# Fitting a nanobody to a bacterial TfoX domain protein

The surface this nanobody covers on its target, a bacterial TfoX domain protein, is built mostly from strands and loops, with a helix alongside. It presents aromatic rings, methionines and charges of both signs.

Target sequence: MFGGVGLYAQGLFFGLIDDDTLYLKGDESLRPDFEAAGSLQFAPFGMSPMAYWSAPAEALDEPDLMVEWARRSIAVAAARKTRKAR

Starting nanobody: QVQLQESGGGLVQAGGSLRLSCAASGRTSSIILMGWFRQAPGKEREFVATIFVGDDETYYTDSVKGRFTISRDNAKNTVYLQMNSLKPDDTAVYYCAARVSLLTDGGRLRSYSYWGQGTQVTVSS

Here is the predicted structure of the unmutated complex.
Amino acid sequence: MFGGVGLYAQGLFFGLIDDDTLYLKGDESLRPDFEAAGSLQFAPFGMSPMAYWSAPAEALDEPDLMVEWARRSIAVAAARKTRKAR
Amino acid sequence: QVQLQESGGGLVQAGGSLRLSCAASGRTSSIILMGWFRQAPGKEREFVATIFVGDDETYYTDSVKGRFTISRDNAKNTVYLQMNSLKPDDTAVYYCAARVSLLTDGGRLRSYSYWGQGTQVTVSS
């Protein structure tokens, strides 16, 4: 049982909700796409951006677009899981 | 409410090691991530390391990569910062922090940041 709200696909943690905002996991390959869409990087303490970006506003209204963004974030999570991140 | 208590600070010579601990109590099941921050005299508080509870993924500021390791023990609700190869520039008060997400009335998720009291780390040359 995890605290807060995490988003999982097939056991892969790929997103979270913080202050009612959905954030999707990303990496340096996805950063330009998130930024072009107007997404903001997750910085919960106001000073330390993490590798999560707010879901693009247009995806919040378009389920097919949200699925495509989520699929890319899931791929990032899958790639990260093959490494030791502890 | 979440309470955070740091321990393990102290005086150490350059090149030495310290291990900081942060014990969390209270509504700990609502924690989404924990981390370490530090503040040297006359400087702004800066990020050191975080760990996400959901997948144990860790993130570090560049100046500590390869030297510091954040980890956690779920059974004890405790996060650690192993600090190796310490430098005088690592001298600071180290703060534990937690980000907590709670469902409020009306179905909204609200997030809150909690901070410990800080523990002093002093690295002498």

Every structure and binding effect here comes from computation rather than measurement. Numbering is sequential along each chain, not an antibody scheme. Target residues are labelled as such, and all others belong to the binder.

## Design 1

Do L33F and D56G confer improved recognition of the target?

Prediction: No, recognition is about the same, and the starting design remains the running best.

In CDR1, Leu33 rests against target Phe42 and Phe45, and the larger Phe33 also reaches target Pro44 and Met50. In CDR2, Asp56 has no steady partner, while the Gly56 backbone hydrogen-bonds to target Lys84. The added contacts bring no net benefit.

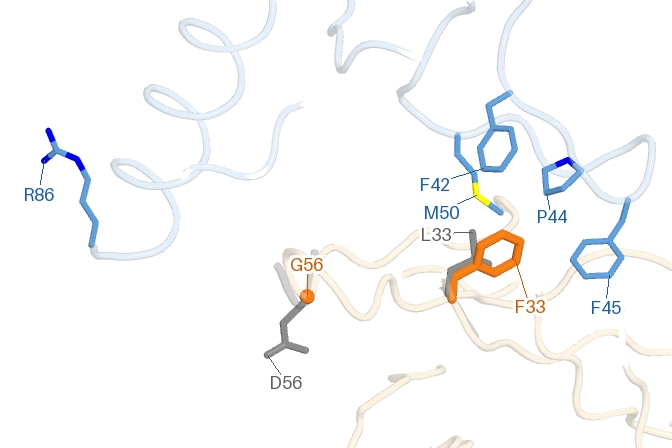
L33F and D56G with target Phe42, Pro44, Phe45 and Met50, showing old side chains in gray, new ones in orange and target residues in blue. Only one of the repeated predictions is pictured each time, with dashes for its possible hydrogen bonds; the discussion ignores those that don't recur across predictions.

## Design 2

In the computational model, do R108Y and S113D tighten or loosen the complex?

Prediction: Neither; the modelled complex is about as tight, and the edits are left behind.

In CDR3, Tyr108 trades arginine's salt bridge with target Asp20 for packing against it. Asp113 touches target Phe45 as serine does.

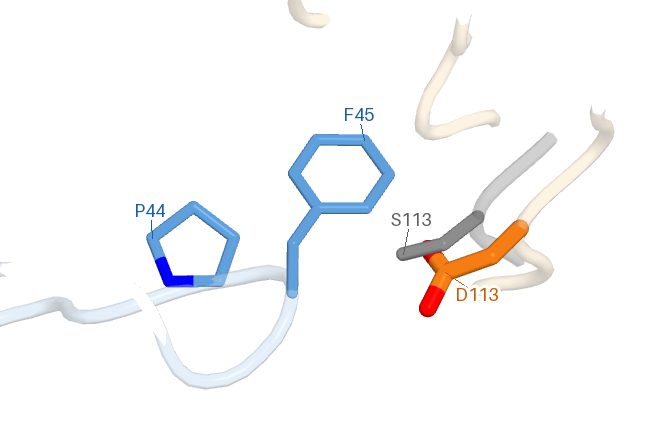
S113D beside target Pro44 and Phe45.

## Design 3

Assume S101L and R110L are introduced. Is binding predicted to drop?

Prediction: Yes, it is predicted to drop, so the starting design stays.

In CDR3, Ser101 only grazes target Val5 and Ile17, and Arg110 brushes target Asp19. The edited binder cannot be placed reliably, so contacts cannot explain the loss.

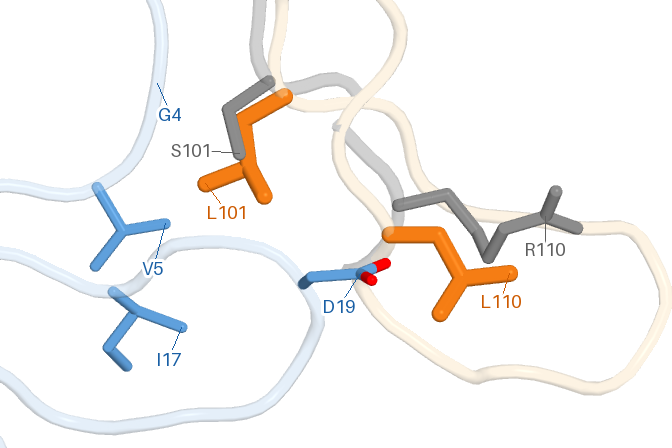
S101L and R110L with target Val5, Ile17 and Asp19.

## Design 4

Is the variant with I31Y and L109F likely to gain or lose affinity?

Prediction: It is likely to gain affinity, and becomes the running best.

Phe109 keeps leucine's packing against target Ile17 and its backbone hydrogen bond with target Asp20, but loses target Val5. In CDR1, Ile31 skims target Gly3 and Tyr31 has no steady partner, though neighbouring Ile32 now meets target Leu16. The benefit may be indirect, and neither edit can claim it alone.

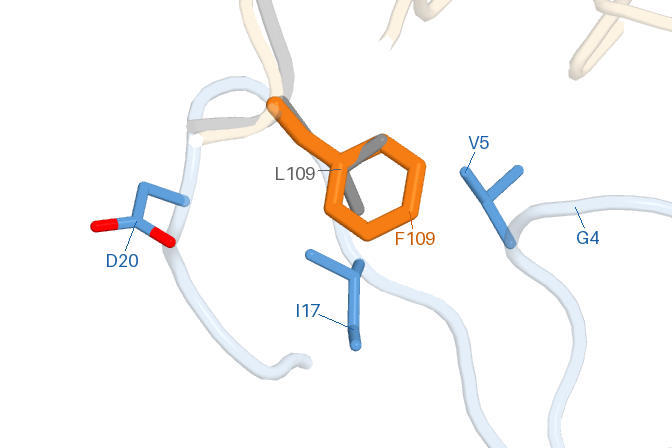
L109F with target Val5, Ile17 and Asp20.

## Design 5

Is the binder worse than the running best after F52R and Y59L?

Prediction: Yes, it is expected to bind worse, and both CDR2 edits are dropped.

Phe52 nestles among target Leu16, Phe42, Met50 and Tyr52. Arg52 touches target Phe13 and hydrogen-bonds to target Tyr52, but brings its positive charge near target Lys25, a plausible penalty. Position 59 shifts from target Ala51 to Pro49.

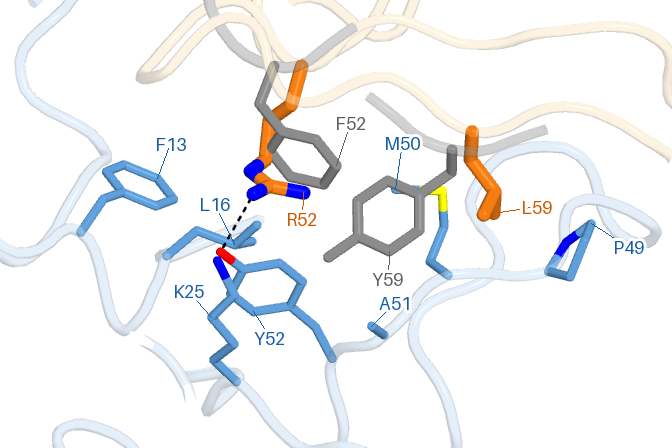
F52R and Y59L with target Phe13, Lys25, Pro49 and Tyr52.

## Design 6

Do S101A and S111K improve recognition of the target?

Prediction: No, computed recognition worsens greatly, and the running best stands.

In CDR3, Ser101 touches target Val5, while Ser111 hydrogen-bonds with target Asp18 and Asp19. Lysine might seem suited to those acids, but its length could disrupt the close network. That remains a guess, since the variant has no dependable pose and carries two edits.

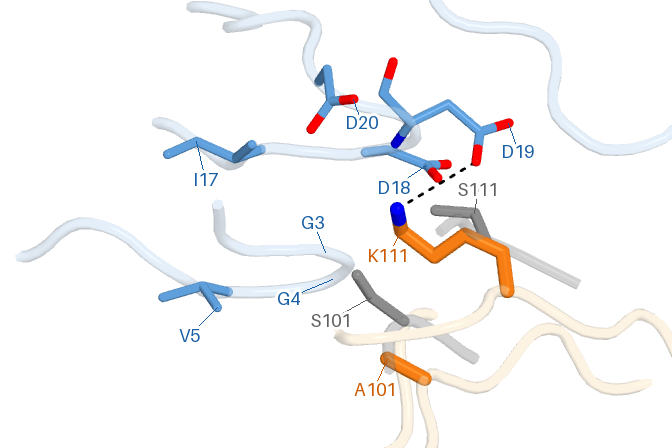
S101A and S111K with target Val5, Asp18 and Asp19.

## Design 7

Do Y59R and A98Y tighten or loosen the modelled complex?

Prediction: Neither; its modelled strength hardly changes, and the edits are not kept.

Tyr59 lies against target Ala51, whereas Arg59 hydrogen-bonds to the backbone of target Ser48 and Pro49, perhaps an even trade. CDR3 position 98 scarcely reaches target Phe45 with either side chain.

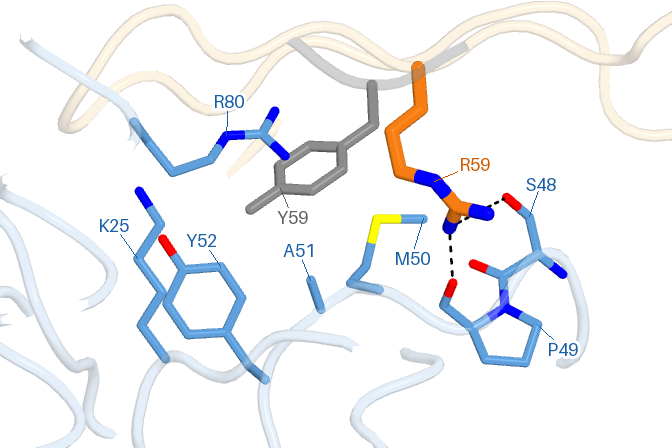
Y59R near target Ser48, Pro49 and Ala51.

## Design 8

Suppose I32L and R99K are introduced. Is binding predicted to drop?

Prediction: Yes, predicted binding falls, and the running best holds.

Leu32 keeps isoleucine's contacts with target Leu16 and Asp18 but loses target Val5 and Phe42. In CDR3, Lys99 preserves arginine's salt bridge to target Asp18 and its packing against target Pro44 and Phe45. Isoleucine's branching may fit better, though the lysine could share the blame.

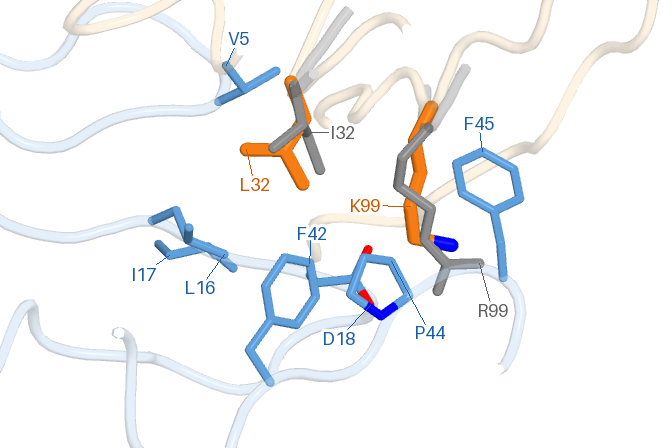
I32L and R99K with target Val5, Leu16, Asp18 and Phe42.

## Design 9

Is affinity likely to be gained or lost with A97D and S111W?

Prediction: It is likely to be lost, so the edits are discarded.

At the base of CDR3, Ala97 touches target Phe45, a nonpolar contact that charged Asp97 gives up. Bulky Trp111 still hydrogen-bonds to target Asp18 but exchanges target Asp19 for Gly3 and Gly4. The pose shifts, and Ile32 and Leu33 both lose some packing.

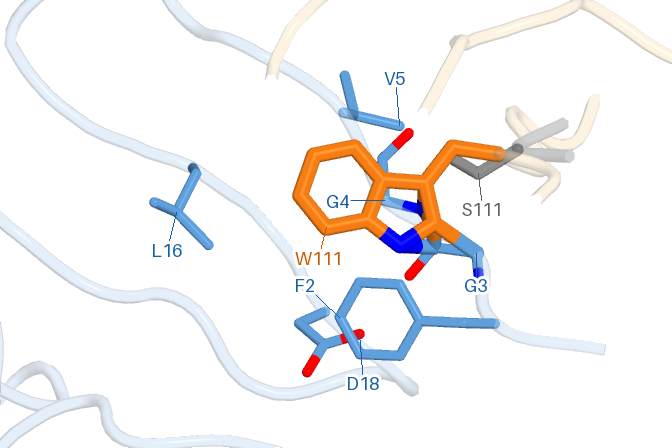
S111W with target Gly3, Gly4 and Asp18, the old binder laid onto the new pose.

## Design 10

Do D55G and Y59D make a worse binder than the running best?

Prediction: No, it is expected to bind about the same, and the running best stays.

In CDR2, Asp55's contact with target Phe13 gives way to a hydrogen bond from the glycine backbone to target Tyr8. Asp59 swaps packing against target Ala51 for a salt bridge with target Arg80. Gains and losses may cancel.

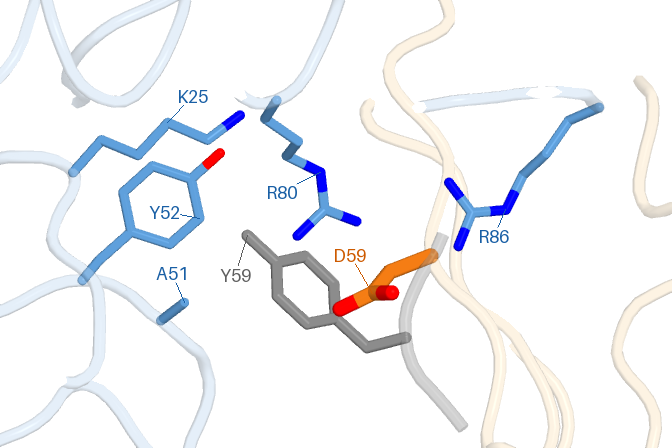
Y59D near target Ala51 and Arg80.

## Design 11

Do F52A and R110Y confer improved recognition?

Prediction: Yes, computed recognition improves, making this the running best.

Ala52 retains only target Tyr52 from phenylalanine's broad footprint, and position 110 remains marginal near target Asp19. Elsewhere, Tyr31 now leans on target Phe2 and forms backbone hydrogen bonds with target Gly3 and Val5. Removing the ring may let the binder settle differently, though neither edit is isolated.

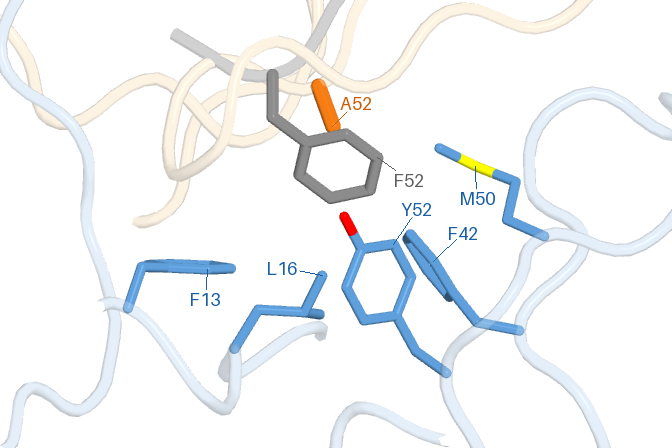
F52A with target Leu16, Phe42, Met50 and Tyr52.

## Design 12

In the model, do Y31I and A52F tighten or loosen the complex?

Prediction: They loosen the modelled complex greatly, and are not kept.

Both restore starting residues. Phe52 regains target Leu16, Phe42 and Met50, while Ile32 loses the first two, suggesting competition for that surface. Ile31 lacks tyrosine's contact with target Phe2 and its backbone hydrogen bonds.

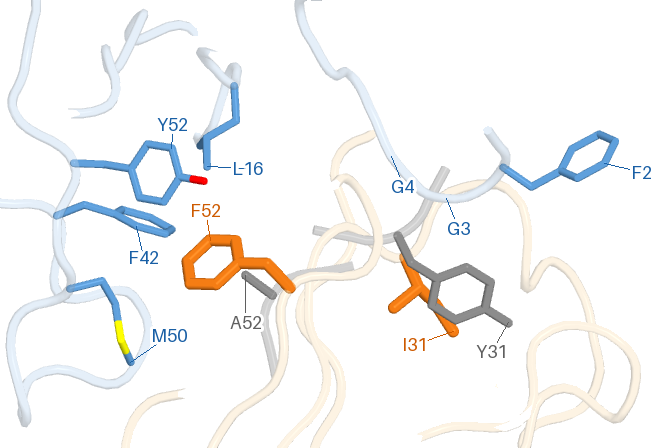
Y31I and A52F with target Phe2, Gly3, Leu16 and Phe42.

## Design 13

Assume L33A and L103R are introduced. Is binding predicted to drop?

Prediction: No, it is predicted to rise, and this becomes the running best.

Ala33 keeps target Phe45 and Met50 but releases target Phe42. CDR3 position 103 has no steady partner before or after. Tyr31 loses its recent contacts, while Thr50 gains target Phe45, Tyr59 gains target Ala51, and Glu57 forms a salt bridge with target Lys84. The smaller side chain may help CDR2 seat itself.

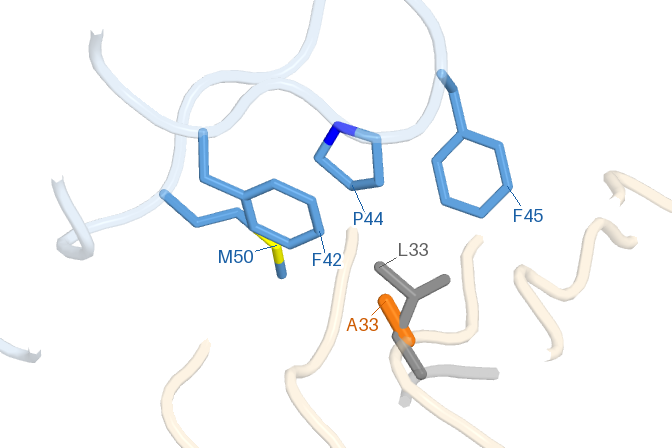
L33A with target Phe42, Phe45 and Met50.

## Design 14

Is the variant with Y31D and Y59T likely to gain or lose affinity?

Prediction: It is likely to lose affinity, so the running best stands.

Tyr59 covers target Met50 and Ala51 and hydrogen-bonds to the latter's backbone. Shorter Thr59 offers only a hydrogen bond to the backbone of target Pro49, so lost packing may matter. Position 31 goes from grazing target Val5 to having no steady contact.

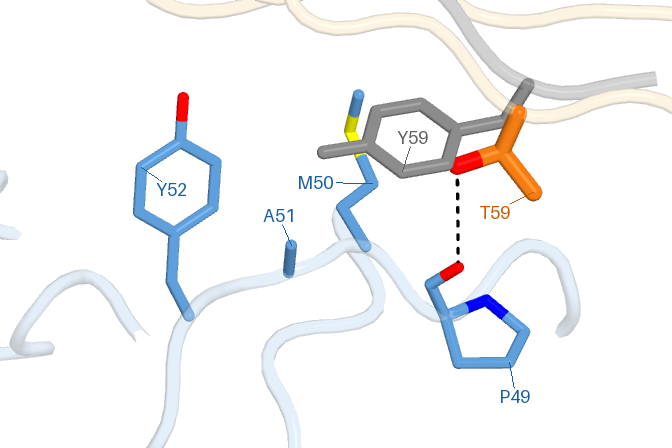
Y59T with target Pro49, Met50 and Ala51.

## Design 15

Is the binder worse than the running best after A33V and I51V?

Prediction: Yes, it is expected to bind worse, and both edits are dropped.

Val33 adds target Phe42 and Pro44 to alanine's contacts, but Arg99 loses target Pro44, Thr50 loses target Phe45, and Asp55 loses target Lys84. Valine may displace useful contacts. CDR2 position 51 only brushes target Met50 either way.

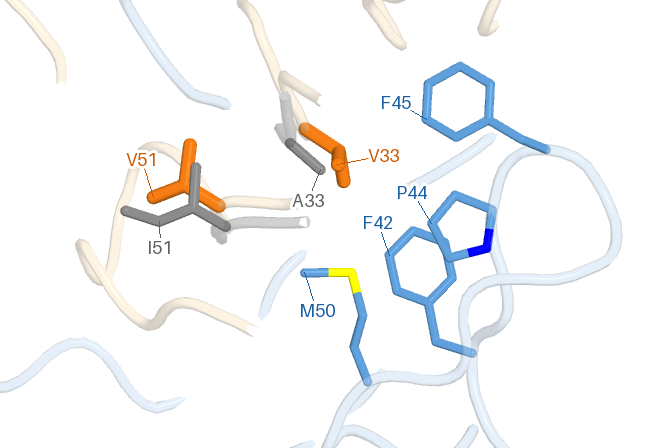
A33V and I51V with target Phe42, Pro44, Phe45 and Met50.

## Design 16

Do A98L and S113T improve recognition of the target?

Prediction: No, computed recognition worsens, and the running best is unchanged.

Position 98 still grazes target Phe45, and Thr113 rests against it as serine does. Both side chains grow, but the contacts do not explain the loss.

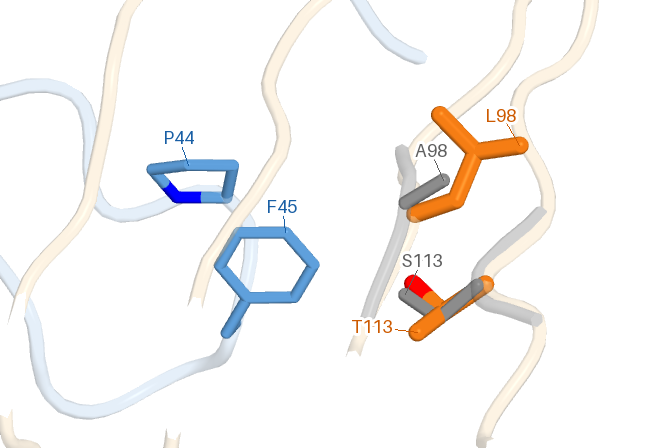
A98L and S113T beside target Pro44 and Phe45.

## What this target wants

The overall best is Design 13, carrying I31Y, L33A, F52A, L103R, L109F and R110Y. It is predicted to bind far better than the start, with moderate confidence in its modelled interface.

Final nanobody: QVQLQESGGGLVQAGGSLRLSCAASGRTSSYIAMGWFRQAPGKEREFVATIAVGDDETYYTDSVKGRFTISRDNAKNTVYLQMNSLKPDDTAVYYCAARVSLRTDGGRFYSYSYWGQGTQVTVSS

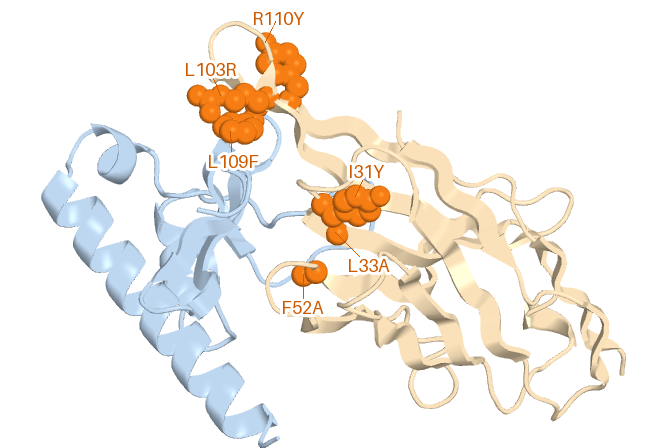
The final complex, with the target pale blue, the binder pale orange and side chains that differ from the start as orange spheres.

The predictions favor surrounding target Phe45 with small side chains (Ala33, Thr50, Ala97 and Ser113) alongside framework Phe37. They favor Ile32 against target Leu16 and Phe42, and a small Ala52 together with Tyr31. Tyr59 suits target Met50 and Ala51, although designs with arginine or aspartate there hold level.

Charge is matched locally: Asp55 and Glu57 face the basic patch of target Lys25, Arg80 and Lys84, while Arg99, Ser111 and the Phe109 backbone engage target Asp18 through Asp20.

Because the edits come in pairs, single-position lessons are tentative. Still, the predictions favor avoiding positive charge at binder position 52, acid at 97, long or bulky side chains at 111, and added bulk at 33, even where a larger residue touches more of the target.